# Substitutions in an antibody Fv designed against a chalcone isomerase domain-containing protein

The target was a chalcone isomerase domain-containing protein from Pseudoalteromonas.

Target sequence (possibly a single domain): MQRVIFAFLMLLFSTQGFASTSTLVNQFIENPQQVGKTSRMTYLFWDVYDASLYAPQGVYSQDQPFVLALRYLRELDGKEIAKRSLKEIEKQGFTNSSQGERWLAEMEKIFPNVSKGTMLFGVRTPGGTTQFYQDKKLIGEVKDSEFTTRFFNIWLGEKTSEPAMRAELLGLK

Starting Fv, numbered sequentially along each chain: VH: QVQLVQSGAEVKKPGASVKVSCKAFGYTFRTDYIHWVRQAPGQGLEWVGWIAIGSGETRYAQKFQGRVTMTRDTSISTAYMELSRLRSDDTAVYYCARLRLEADPYTMSWGQGTMVTVSS VL: DIQMTQSPSSVSASVGDRVTIACQASQYIKDALNWYQQRPGKAPQLLIYAASNLQSGVPSRFSGSGSGTDFTLTINSLQPEDFATYYCQQLKREPLTFGGGTKLEIK

Predicted starting complex, target first:
Amino acid sequence: MQRVIFAFLMLLFSTQGFASTSTLVNQFIENPQQVGKTSRMTYLFWDVYDASLYAPQGVYSQDQPFVLALRYLRELDGKEIAKRSLKEIEKQGFTNSSQGERWLAEMEKIFPNVSKGTMLFGVRTPGGTTQFYQDKKLIGEVKDSEFTTRFFNIWLGEKTSEPAMRAELLGLK
Amino acid sequence: QVQLVQSGAEVKKPGASVKVSCKAFGYTFRTDYIHWVRQAPGQGLEWVGWIAIGSGETRYAQKFQGRVTMTRDTSISTAYMELSRLRSDDTAVYYCARLRLEADPYTMSWGQGTMVTVSS
Amino acid sequence: DIQMTQSPSSVSASVGDRVTIACQASQYIKDALNWYQQRPGKAPQLLIYAASNLQSGVPSRFSGSGSGTDFTLTINSLQPEDFATYYCQQLKREPLTFGGGTKLEIK
């Protein structure tokens, strides 16, 4: 009885200074619910980030608004995040190198350096654009529907390099 | 290209401590990991632990937990490994190695090694 | 802990030969495996990272393959400088354990 009460109080105390992902997502889309499960990106011995997908009423469609929430678990440079993003887009068959260079330049301008606990949100807008937020702050927007499709397909596309993560994010078996 | 230069050989008595340094030349330090590996004479490689240079986060092999402390001083691009309560079976060459998560392709450099001899 | 079993422990070969070295993990490690070369009296050097990727500056006669628990380092057309000890290391979970080594000797 007392150990259970103590553990519950410890959990409440440990979440005091931690912003809820679901609280922040309410600012970006209507009636957000998590679509599947939170999935952890790992590489070698590194835990890189936790990813979660939110959509209105928890129903994902690539043609409707949604939010991909990333909580970083270690330090990464924003320019390297941008380079990795373009490489993941290219792995799924994108070959237009001049367009890729323009997208890389936009991402390099937008993406911040991150540390453990940094929250970044990618929002697919109703207009089919990509907005990026760090916490509550809009840090950039890419007004390009092809970018929007290919960028979110890094995690959500059928040709993703991380099919187990895709299944978790989308609530698939 | 990164070059890692380690401090010189040390002779210690059982129960003492040793602090080995590893200075990095030619890169920014924020996203690097320095891991420490030792090799007893005539033996294979044994992982001791790593330190994330940007955050200072560490991970140690269980057998060294409580005896090893890894630190860094980013102002002089130097990582340190301190091993306390030395025993004769801590006699080894201690290597530092730099590994970056973000490199593509990954790059890895090794220090030249530091011989630590523990004898009474 | 994840045990890394490396075989053979030694191999004798001639310049020009093809040699394979095996490494087996006691648990699933996906592709989290590096291969190193160590010459006598020298620090180890990275050859292959993430199972199959050549480190910059490593000759193309070296190649790595495998995923899950079974991994292979292949050296095609051995050169005199390739006679050394080779180690695998898993990087999936701490402690980041090494294989016992394979000494490649000139026949």
């Amino acid at each position: 009885m007392q150990r259970v009460i103590f553990a519950f109080l410890m959990l409440l105390f440990s979440t005091q200074g931690f912003a809820s992902t679901s609280t922040l997502v309410n600012q970006f889309i209507e009636n957000p619910q998590q679509v599947g499960k939170t999935s952890r990106m790992t590489y070698l011995f590194w835990d890189v980030y936790d990813a979660s997908l939110y959509a209105p009423q928890g129903v994902y469609s690539q043609d409707q608004p949604f939010v991909l929430a990333l909580r970083y678990l270690r330090e990464l440079d924003g320019k390297e995040i941008a380079k990795r993003s373009l490489k993941e887009i290219e792995k799924q068959g994108f070959t237009n190198s001049s367009q890729g260079e323009r997208w890389l330049a936009e991402m390099e301008k937008i993406f911040p350096n991150v540390s453990k606990g940094t929250m970044l949100f990618g929002v697919r807008t109703p207009g089919g654009t990509t907005q990026f937020y760090q916490d509550k702050k809009l840090i950039g927007e890419v007004k390009d529907s092809e970018f929007t499709t290919r960028f979110f397909n890094i995690w959500l596309g059928e040709k993703t390099s991380e099919p187990a993560m895709r299944a978790e994010l989308l609530g698939l078996k | 290209q990164v070059q890692l230069v380690q401090s010189g050989a040390e002779v210690k008595k059982p129960g003492a401590s040793v602090k080995v340094s590893c200075k990095a030349f030619g890169y920014t330090f924020r996203t690097d990991y320095i891991h420490w590996v030792r090799q007893a004479p005539g033996q294979g490689l044994e992982w001791v632990g790593w330190i994330a240079i940007g955050s200072g986060e560490t991970r140690y092999a269980q057998k060294f937990q409580g005896r090893v402390t890894m630190t860094r001083d980013t102002s002089i691009s130097t990582a340190y490994m301190e091993l306390s309560r030395l025993r004769s079976d801590d006699t080894a060459v201690y290597y530092c190695a730099r590994l970056r998560l973000e490199a593509d392709p990954y790059t890895m450099s090794w220090g030249q090694g530091t011989m630590v001899t523990v004898s009474s | 802990d994840i045990q890394m079993t490396q075989s053979p422990s030694s191999v004798s070969a001639s310049v020009g030969d093809r040699v394979t070295i095996a490494c087996q993990a006691s648990q699933y490690i996906k592709d989290a495996l590096n291969w190193y070369q160590q010459r006598p009296g020298k620090a180890p050097q990275l050859l292959i990272y993430a199972a199959s990727n050549l480190q910059s500056g490593v000759p193309s006669r070296f190649s790595g393959s495998g995923s899950g628990t079974d991994f292979t380092l292949t050296i095609n057309s051995l050169q005199p400088e390739d006679f050394a000890t080779y180690y695998c290391q898993q990087l999936k979970r701490e402690p980041l354990t090494f294989g016992g080594g394979t000494k490649l000797e000139i026949k």

All structures and binding changes were predicted by computation, and none was measured.

Step 1. VH Phe29 was changed to Lys and VH Tyr33 to Asn, both in CDR-H1. Phe29 had no stable target contact, while Tyr33 lay against target Phe45 and Trp46 and hydrogen-bonded to Arg74. The variant was a better predicted binder and became the parent sequence. Lys29 formed a salt bridge with target Asp77, and Asn33 kept the Phe45 and Arg74 contacts while hydrogen-bonding to Trp46. Either new polar interaction could have contributed.

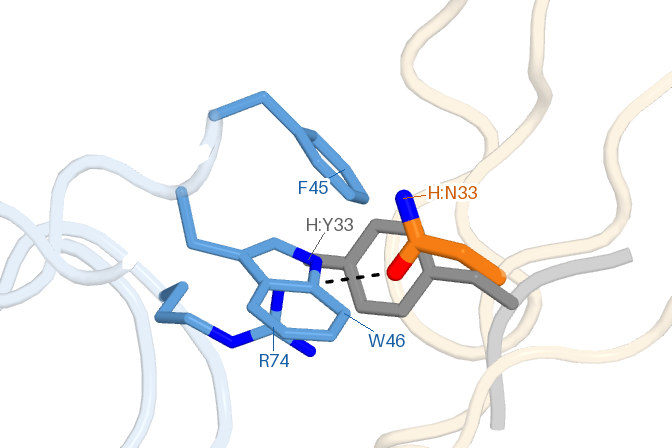
VH Tyr33 to Asn, with the old side chain in gray, the new one in orange, and target Phe45, Trp46 and Arg74 in blue. Only one of the repeated predictions is pictured each time, with dashes for its possible hydrogen bonds; the discussion ignores those that don't recur across predictions.

Step 2. VH Leu99 to Arg in CDR-H3 was combined with VL Leu96 to Val in CDR-L3. Both leucines touched target Phe45, and Leu99 also touched Trp46. The pair gave a predicted loss. The replacements kept those contacts, but hydrogen bonds from VH Asn33 to target Trp46 and from the VH Ala103 backbone to target Glu80 disappeared. A charge beside the aromatic rings, or looser packing by valine, may have been responsible.

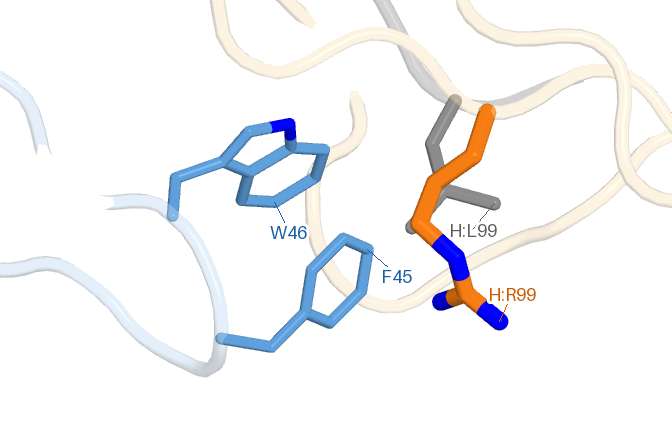
VH Leu99 to Arg, with target Phe45 and Trp46.

Step 3. VH Asn33, which contacted target Phe45 and hydrogen-bonded to Trp46 and Arg74, was changed to Pro. The variant was predicted to bind far worse. No reliable complex was obtained, but proline lacks asparagine's hydrogen-bonding amide and may also have distorted the CDR-H1 backbone.

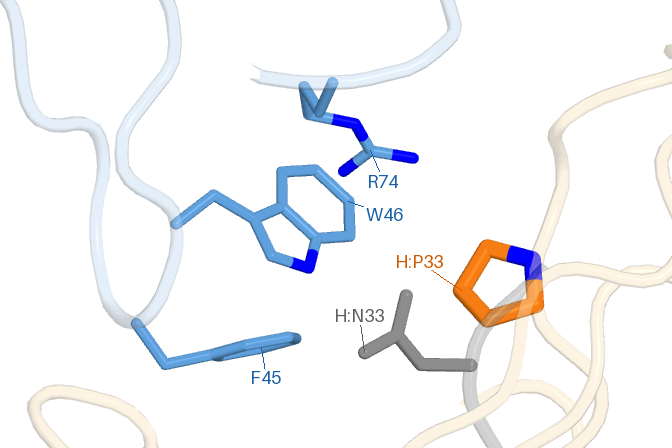
VH Asn33 to Pro, with target Phe45, Trp46 and Arg74.

Step 4. VL Leu91 in CDR-L3 was changed to Trp. The leucine rested against target Leu44 and Phe45 and shared a backbone-to-backbone hydrogen bond with Phe45. The result was inferior by the score. Trp91 additionally reached target Tyr43, but the backbone bond was lost, as was the contact between VH Trp50 and Phe45. The bulky ring probably shifted this target loop out of position.

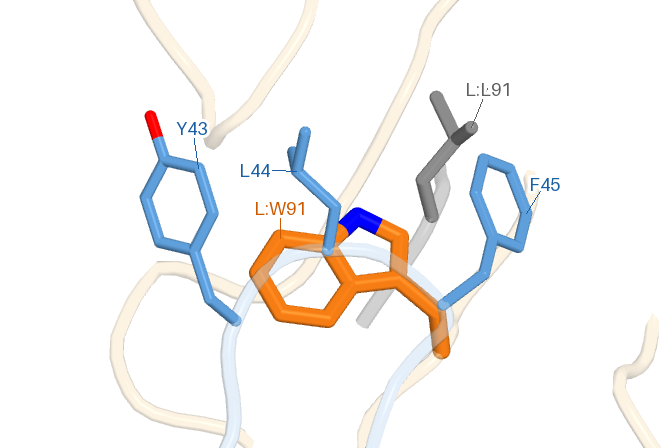
VL Leu91 to Trp, with target Tyr43, Leu44 and Phe45.

Step 5. VH Arg30 to Leu was combined with VH Thr31 to Ile in CDR-H1. Arg30 touched target Glu75, formed a salt bridge with Asp77 and hydrogen-bonded to the backbones of Leu76 and Val114. Thr31 touched target Glu75 and Leu76 and made a backbone hydrogen bond to Arg74. A large predicted loss followed, and the Fv could not be placed with confidence. Leucine cannot reproduce arginine's polar network, a plausible cause, although the two substitutions were not separated.

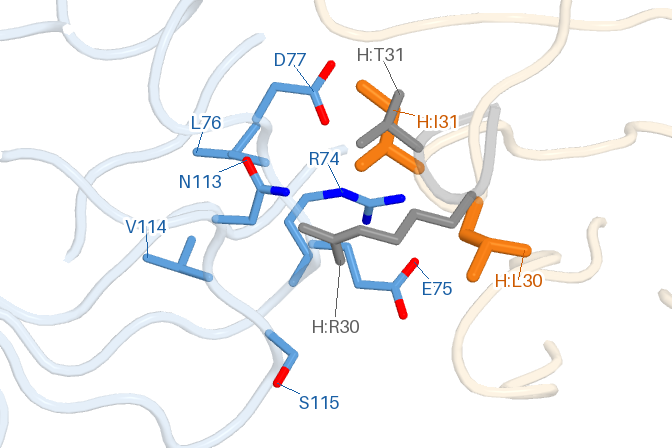
VH Arg30 to Leu and VH Thr31 to Ile, with target Arg74 through Asp77 and Asn113 through Ser115.

Step 6. VL Asp31, a CDR-L1 residue without a persistent target contact, was changed to Asn. This substitution was expected to enhance affinity and entered the parent sequence. It removed a negative charge, but Asn31 made no persistent contact either, so the contacts did not explain the gain.

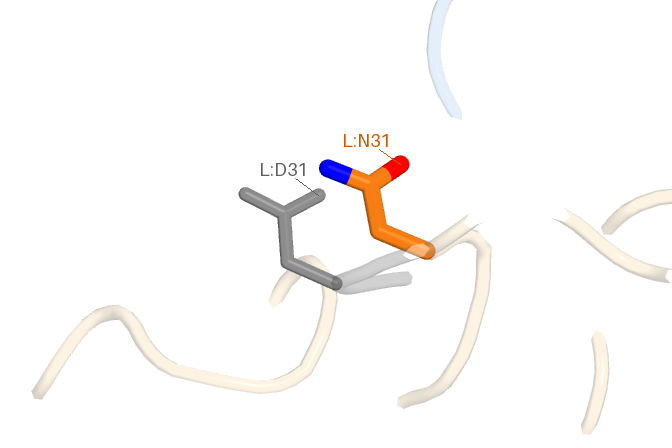
VL Asp31 to Asn, with no target residue near enough to be drawn.

Step 7. VH Thr31 to Tyr was paired with VH Leu101 to Glu in CDR-H3. Thr31 contacted target Arg74, Glu75 and Leu76, while Leu101 lay against target Tyr43, Trp46 and Leu76. The variant was a far poorer predicted binder. Its binding geometry was uncertain, but a carboxylate in a hydrophobic patch and crowding at VH position 31 were both possible causes.

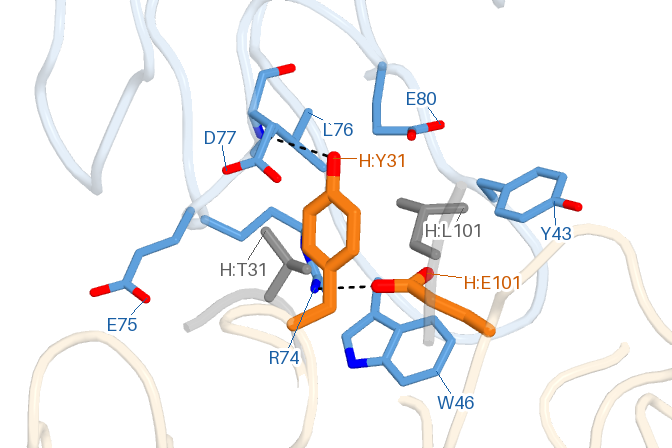
VH Thr31 to Tyr and VH Leu101 to Glu, with target residues including Tyr43, Trp46, Arg74, Glu75 and Leu76.

Step 8. VH Ser55 in CDR-H2, which only grazed target Glu75, was changed to Thr. The variant was predicted to bind worse. Thr55 packed against Glu75, and salt bridges appeared from VH Lys29 to target Glu80 and from VH Arg30 to Glu75. These added contacts did not account for the loss, though a branched side chain may have fitted less comfortably.

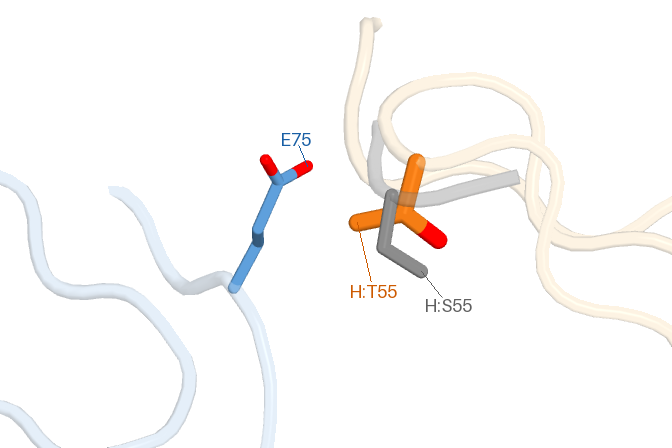
VH Ser55 to Thr, with target Glu75.

Step 9. VH Thr31 to Tyr was combined with VH Ser55 to Asp. Thr31 lay along target Arg74, Glu75 and Leu76, and Ser55 brushed Glu75. The pair was expected to reduce affinity greatly. Tyr31 touched Leu76 and hydrogen-bonded to target Asp77, while Asp55 had no stable contact. VH Arg30 lost its bonds to the target backbone, and VH Asn33 its bond to Arg74. Tyrosine may have displaced CDR-H1, or Glu75 may have repelled the aspartate.

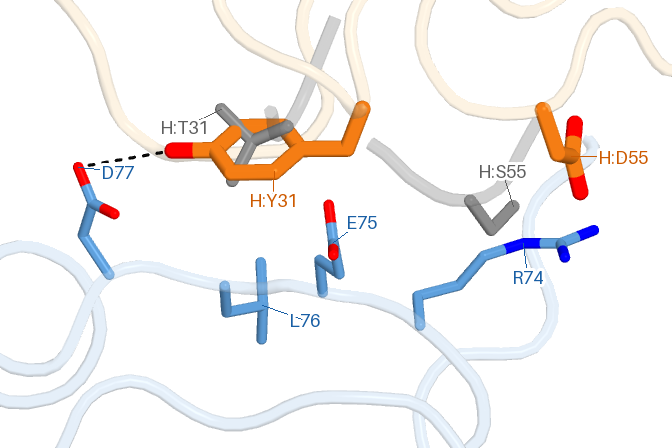
VH Thr31 to Tyr and VH Ser55 to Asp, with target Arg74, Glu75, Leu76 and Asp77.

Step 10. VH Ala103 in CDR-H3 was changed to Ser. The alanine sat against Glu80, Lys83 and Arg84 of a target helix, with a backbone hydrogen bond to Glu80. Predicted binding was essentially unchanged, and the parent sequence kept alanine. Ser103 added a side-chain hydrogen bond to Glu80 and a backbone bond to target Lys87, which perhaps only offset the lost packing.

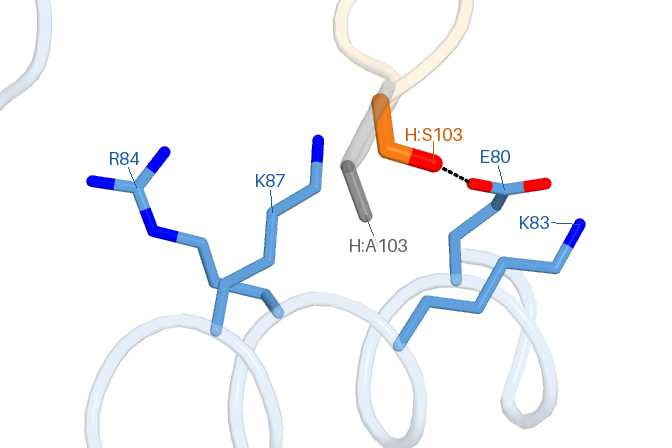
VH Ala103 to Ser, with target Glu80, Lys83, Arg84 and Lys87.

Step 11. VH Asn33, which touched target Phe45 and hydrogen-bonded to Trp46 and Arg74, was changed back to Tyr. The reversion was inferior by the score. Tyr33 lay against both aromatic residues but made neither hydrogen bond. This suggested that asparagine had contributed in step 1, and that a compact polar group suited the site better than a ring.

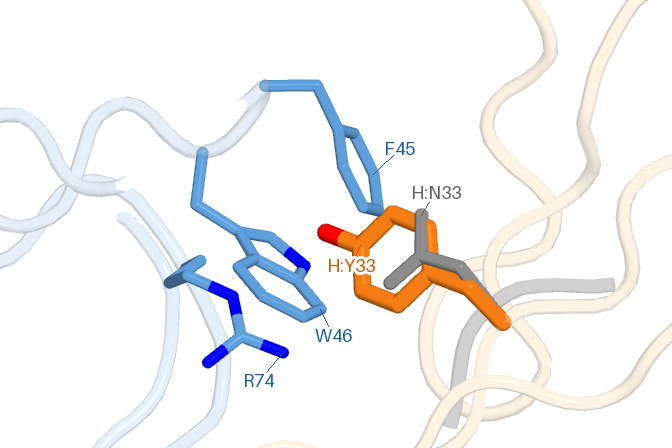
VH Asn33 to Tyr, with target Phe45, Trp46 and Arg74.

Step 12. VH Lys29, then in a salt bridge with target Asp77, was changed to Ile. The variant was a poorer predicted binder. Like the original phenylalanine, Ile29 found no lasting partner, consistent with this acidic part of the target favoring a positive charge over a hydrophobic group.

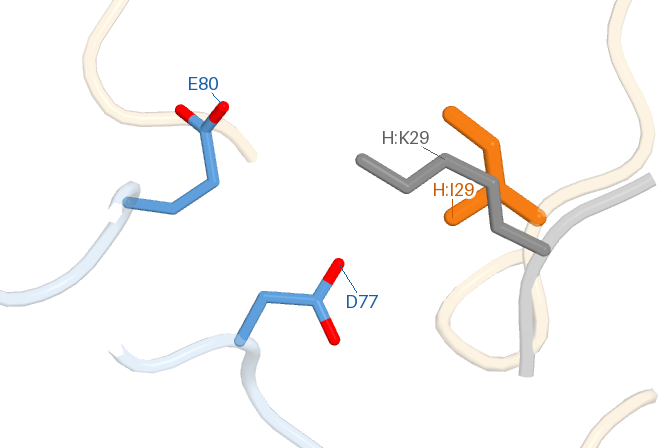
VH Lys29 to Ile, with target Asp77 and Glu80.

Step 13. VH Ser55, in marginal contact with target Glu75, was changed to Tyr. The predicted loss was large. Tyr55 packed against target Glu75 and Ser115 and hydrogen-bonded to the latter. Meanwhile, VH Arg30 gained a salt bridge with Glu75 but lost its bonds to the backbones of target Leu76 and Val114. The large ring probably pushed the arginine out of its preferred position.

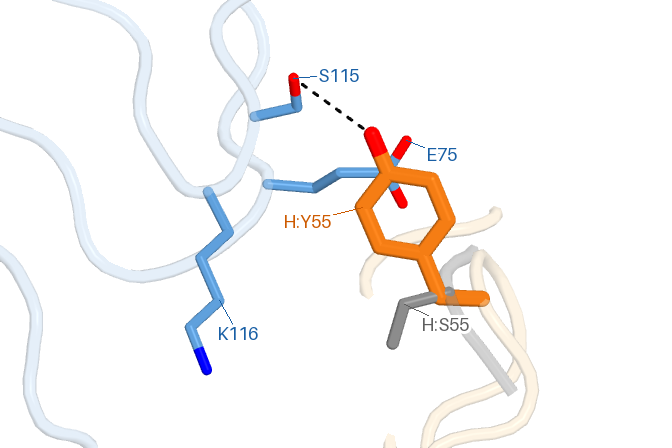
VH Ser55 to Tyr, with target Glu75, Ser115 and Lys116.

Step 14. VH Pro105 in CDR-H3, which had no consistent target contact, was changed to Gly. The variant was predicted to bind better and became the parent sequence. Gly105 only skimmed target Tyr43, but contacts shifted elsewhere. VH Lys29 switched from target Asp77 to Glu80, and VH Ser55 gained a backbone hydrogen bond to target Glu75. VH Asn33 packed against target Trp46 while giving up Phe45 and Arg74. Glycine's flexibility may have let the interface settle more favorably.

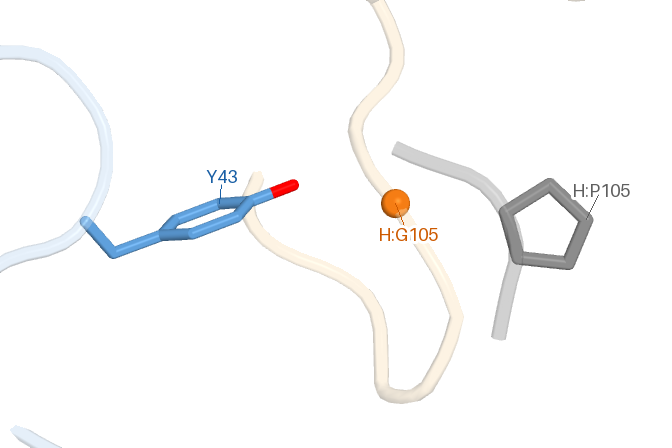
VH Pro105 to Gly, with target Tyr43.

Step 15. VL Leu96, which lay against target Phe45, was changed to Trp. The result was far inferior by the score. Trp96 still touched Phe45, but VH Asn33 lost both its packing and its hydrogen bond with target Trp46, which now contacted VH Tyr106. The indole was probably too large for the space around Phe45.

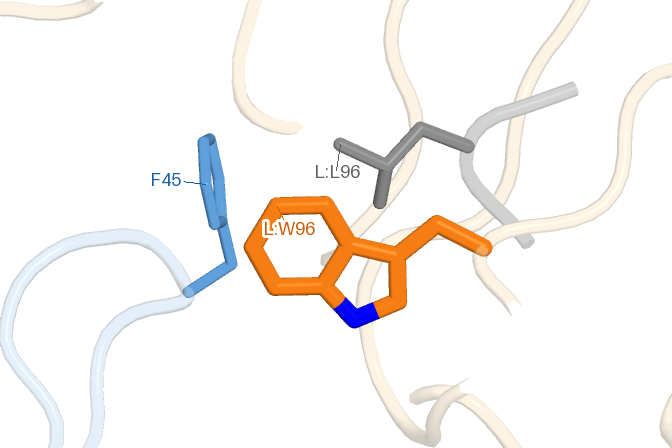
VL Leu96 to Trp, with target Phe45.

Step 16. VH Ser55, now hydrogen-bonded to target Glu75 through both backbone and side chain, was changed to Lys. The substitution was expected to reduce affinity. Lys55 kept the backbone bond and lay against Glu75 without forming a salt bridge, and VH Arg30 lost a hydrogen bond to target Ser115. As with the other replacements for Ser55, a larger side chain seemed to fit less well.

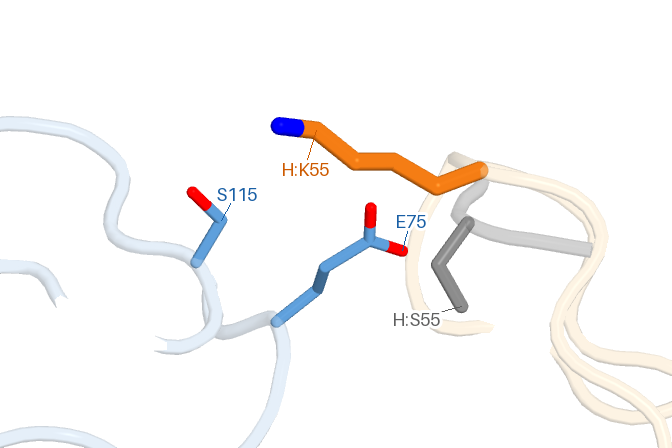
VH Ser55 to Lys, with target Glu75 and Ser115.

Step 17. VH Thr31, which touched target Glu75 and Leu76 and made a backbone hydrogen bond to Arg74, was changed to Asn. The outcome was a predicted loss. Asn31 retained the backbone bond but not the packing, and VH Ser55 lost its bonds to Glu75. Threonine's compact, methyl-bearing side chain probably matched this surface better.

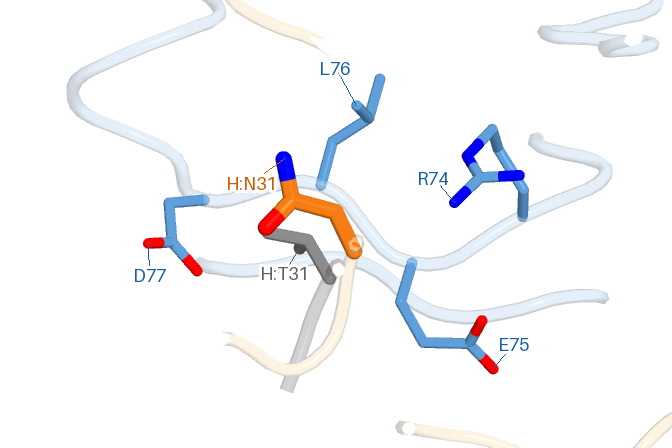
VH Thr31 to Asn, with target Arg74, Glu75, Leu76 and Asp77.

The best design overall came from step 14 and carried VH Phe29 to Lys, VH Tyr33 to Asn, VH Pro105 to Gly and VL Asp31 to Asn. It was a far better predicted binder than the starting Fv, and its interface was modelled with confidence.

Final Fv: VH: QVQLVQSGAEVKKPGASVKVSCKAFGYTKRTDNIHWVRQAPGQGLEWVGWIAIGSGETRYAQKFQGRVTMTRDTSISTAYMELSRLRSDDTAVYYCARLRLEADGYTMSWGQGTMVTVSS VL: DIQMTQSPSSVSASVGDRVTIACQASQYIKNALNWYQQRPGKAPQLLIYAASNLQSGVPSRFSGSGSGTDFTLTINSLQPEDFATYYCQQLKREPLTFGGGTKLEIK

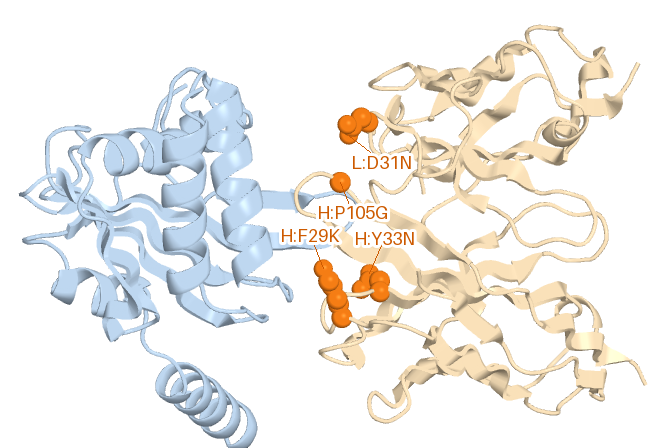
The final complex, with the target in pale blue, the Fv in pale orange and side chains that differ from the start as orange spheres.

Around target Tyr43 through Trp46, the predictions favored a closely fitted, mostly hydrophobic surface. Leucines at VH 99 and 101 and VL 91 and 96 supplied it, along with VH His35, Trp50 and Tyr106, while the small amide of VH Asn33 hydrogen-bonded to Trp46. Along the largely acidic target stretch from Arg74 to Glu80, they favored positive charge at VH 29 and 30, threonine at VH 31 and serine at VH 55. Alanine and serine served about equally at VH 103. Glycine at VH 105 and asparagine at VL 31 were preferred despite little or no direct contact.

The predictions disfavored tryptophan at VL 91 or 96, proline or tyrosine at VH 33, isoleucine at VH 29, asparagine at VH 31 and larger residues at VH 55. Charges at VH 99 or 101, leucine at VH 30 and bulkier residues at VH 31 also appeared unfavorable, though these were tested only in pairs. Extra contacts from a larger side chain generally brought no predicted benefit when existing hydrogen bonds were lost.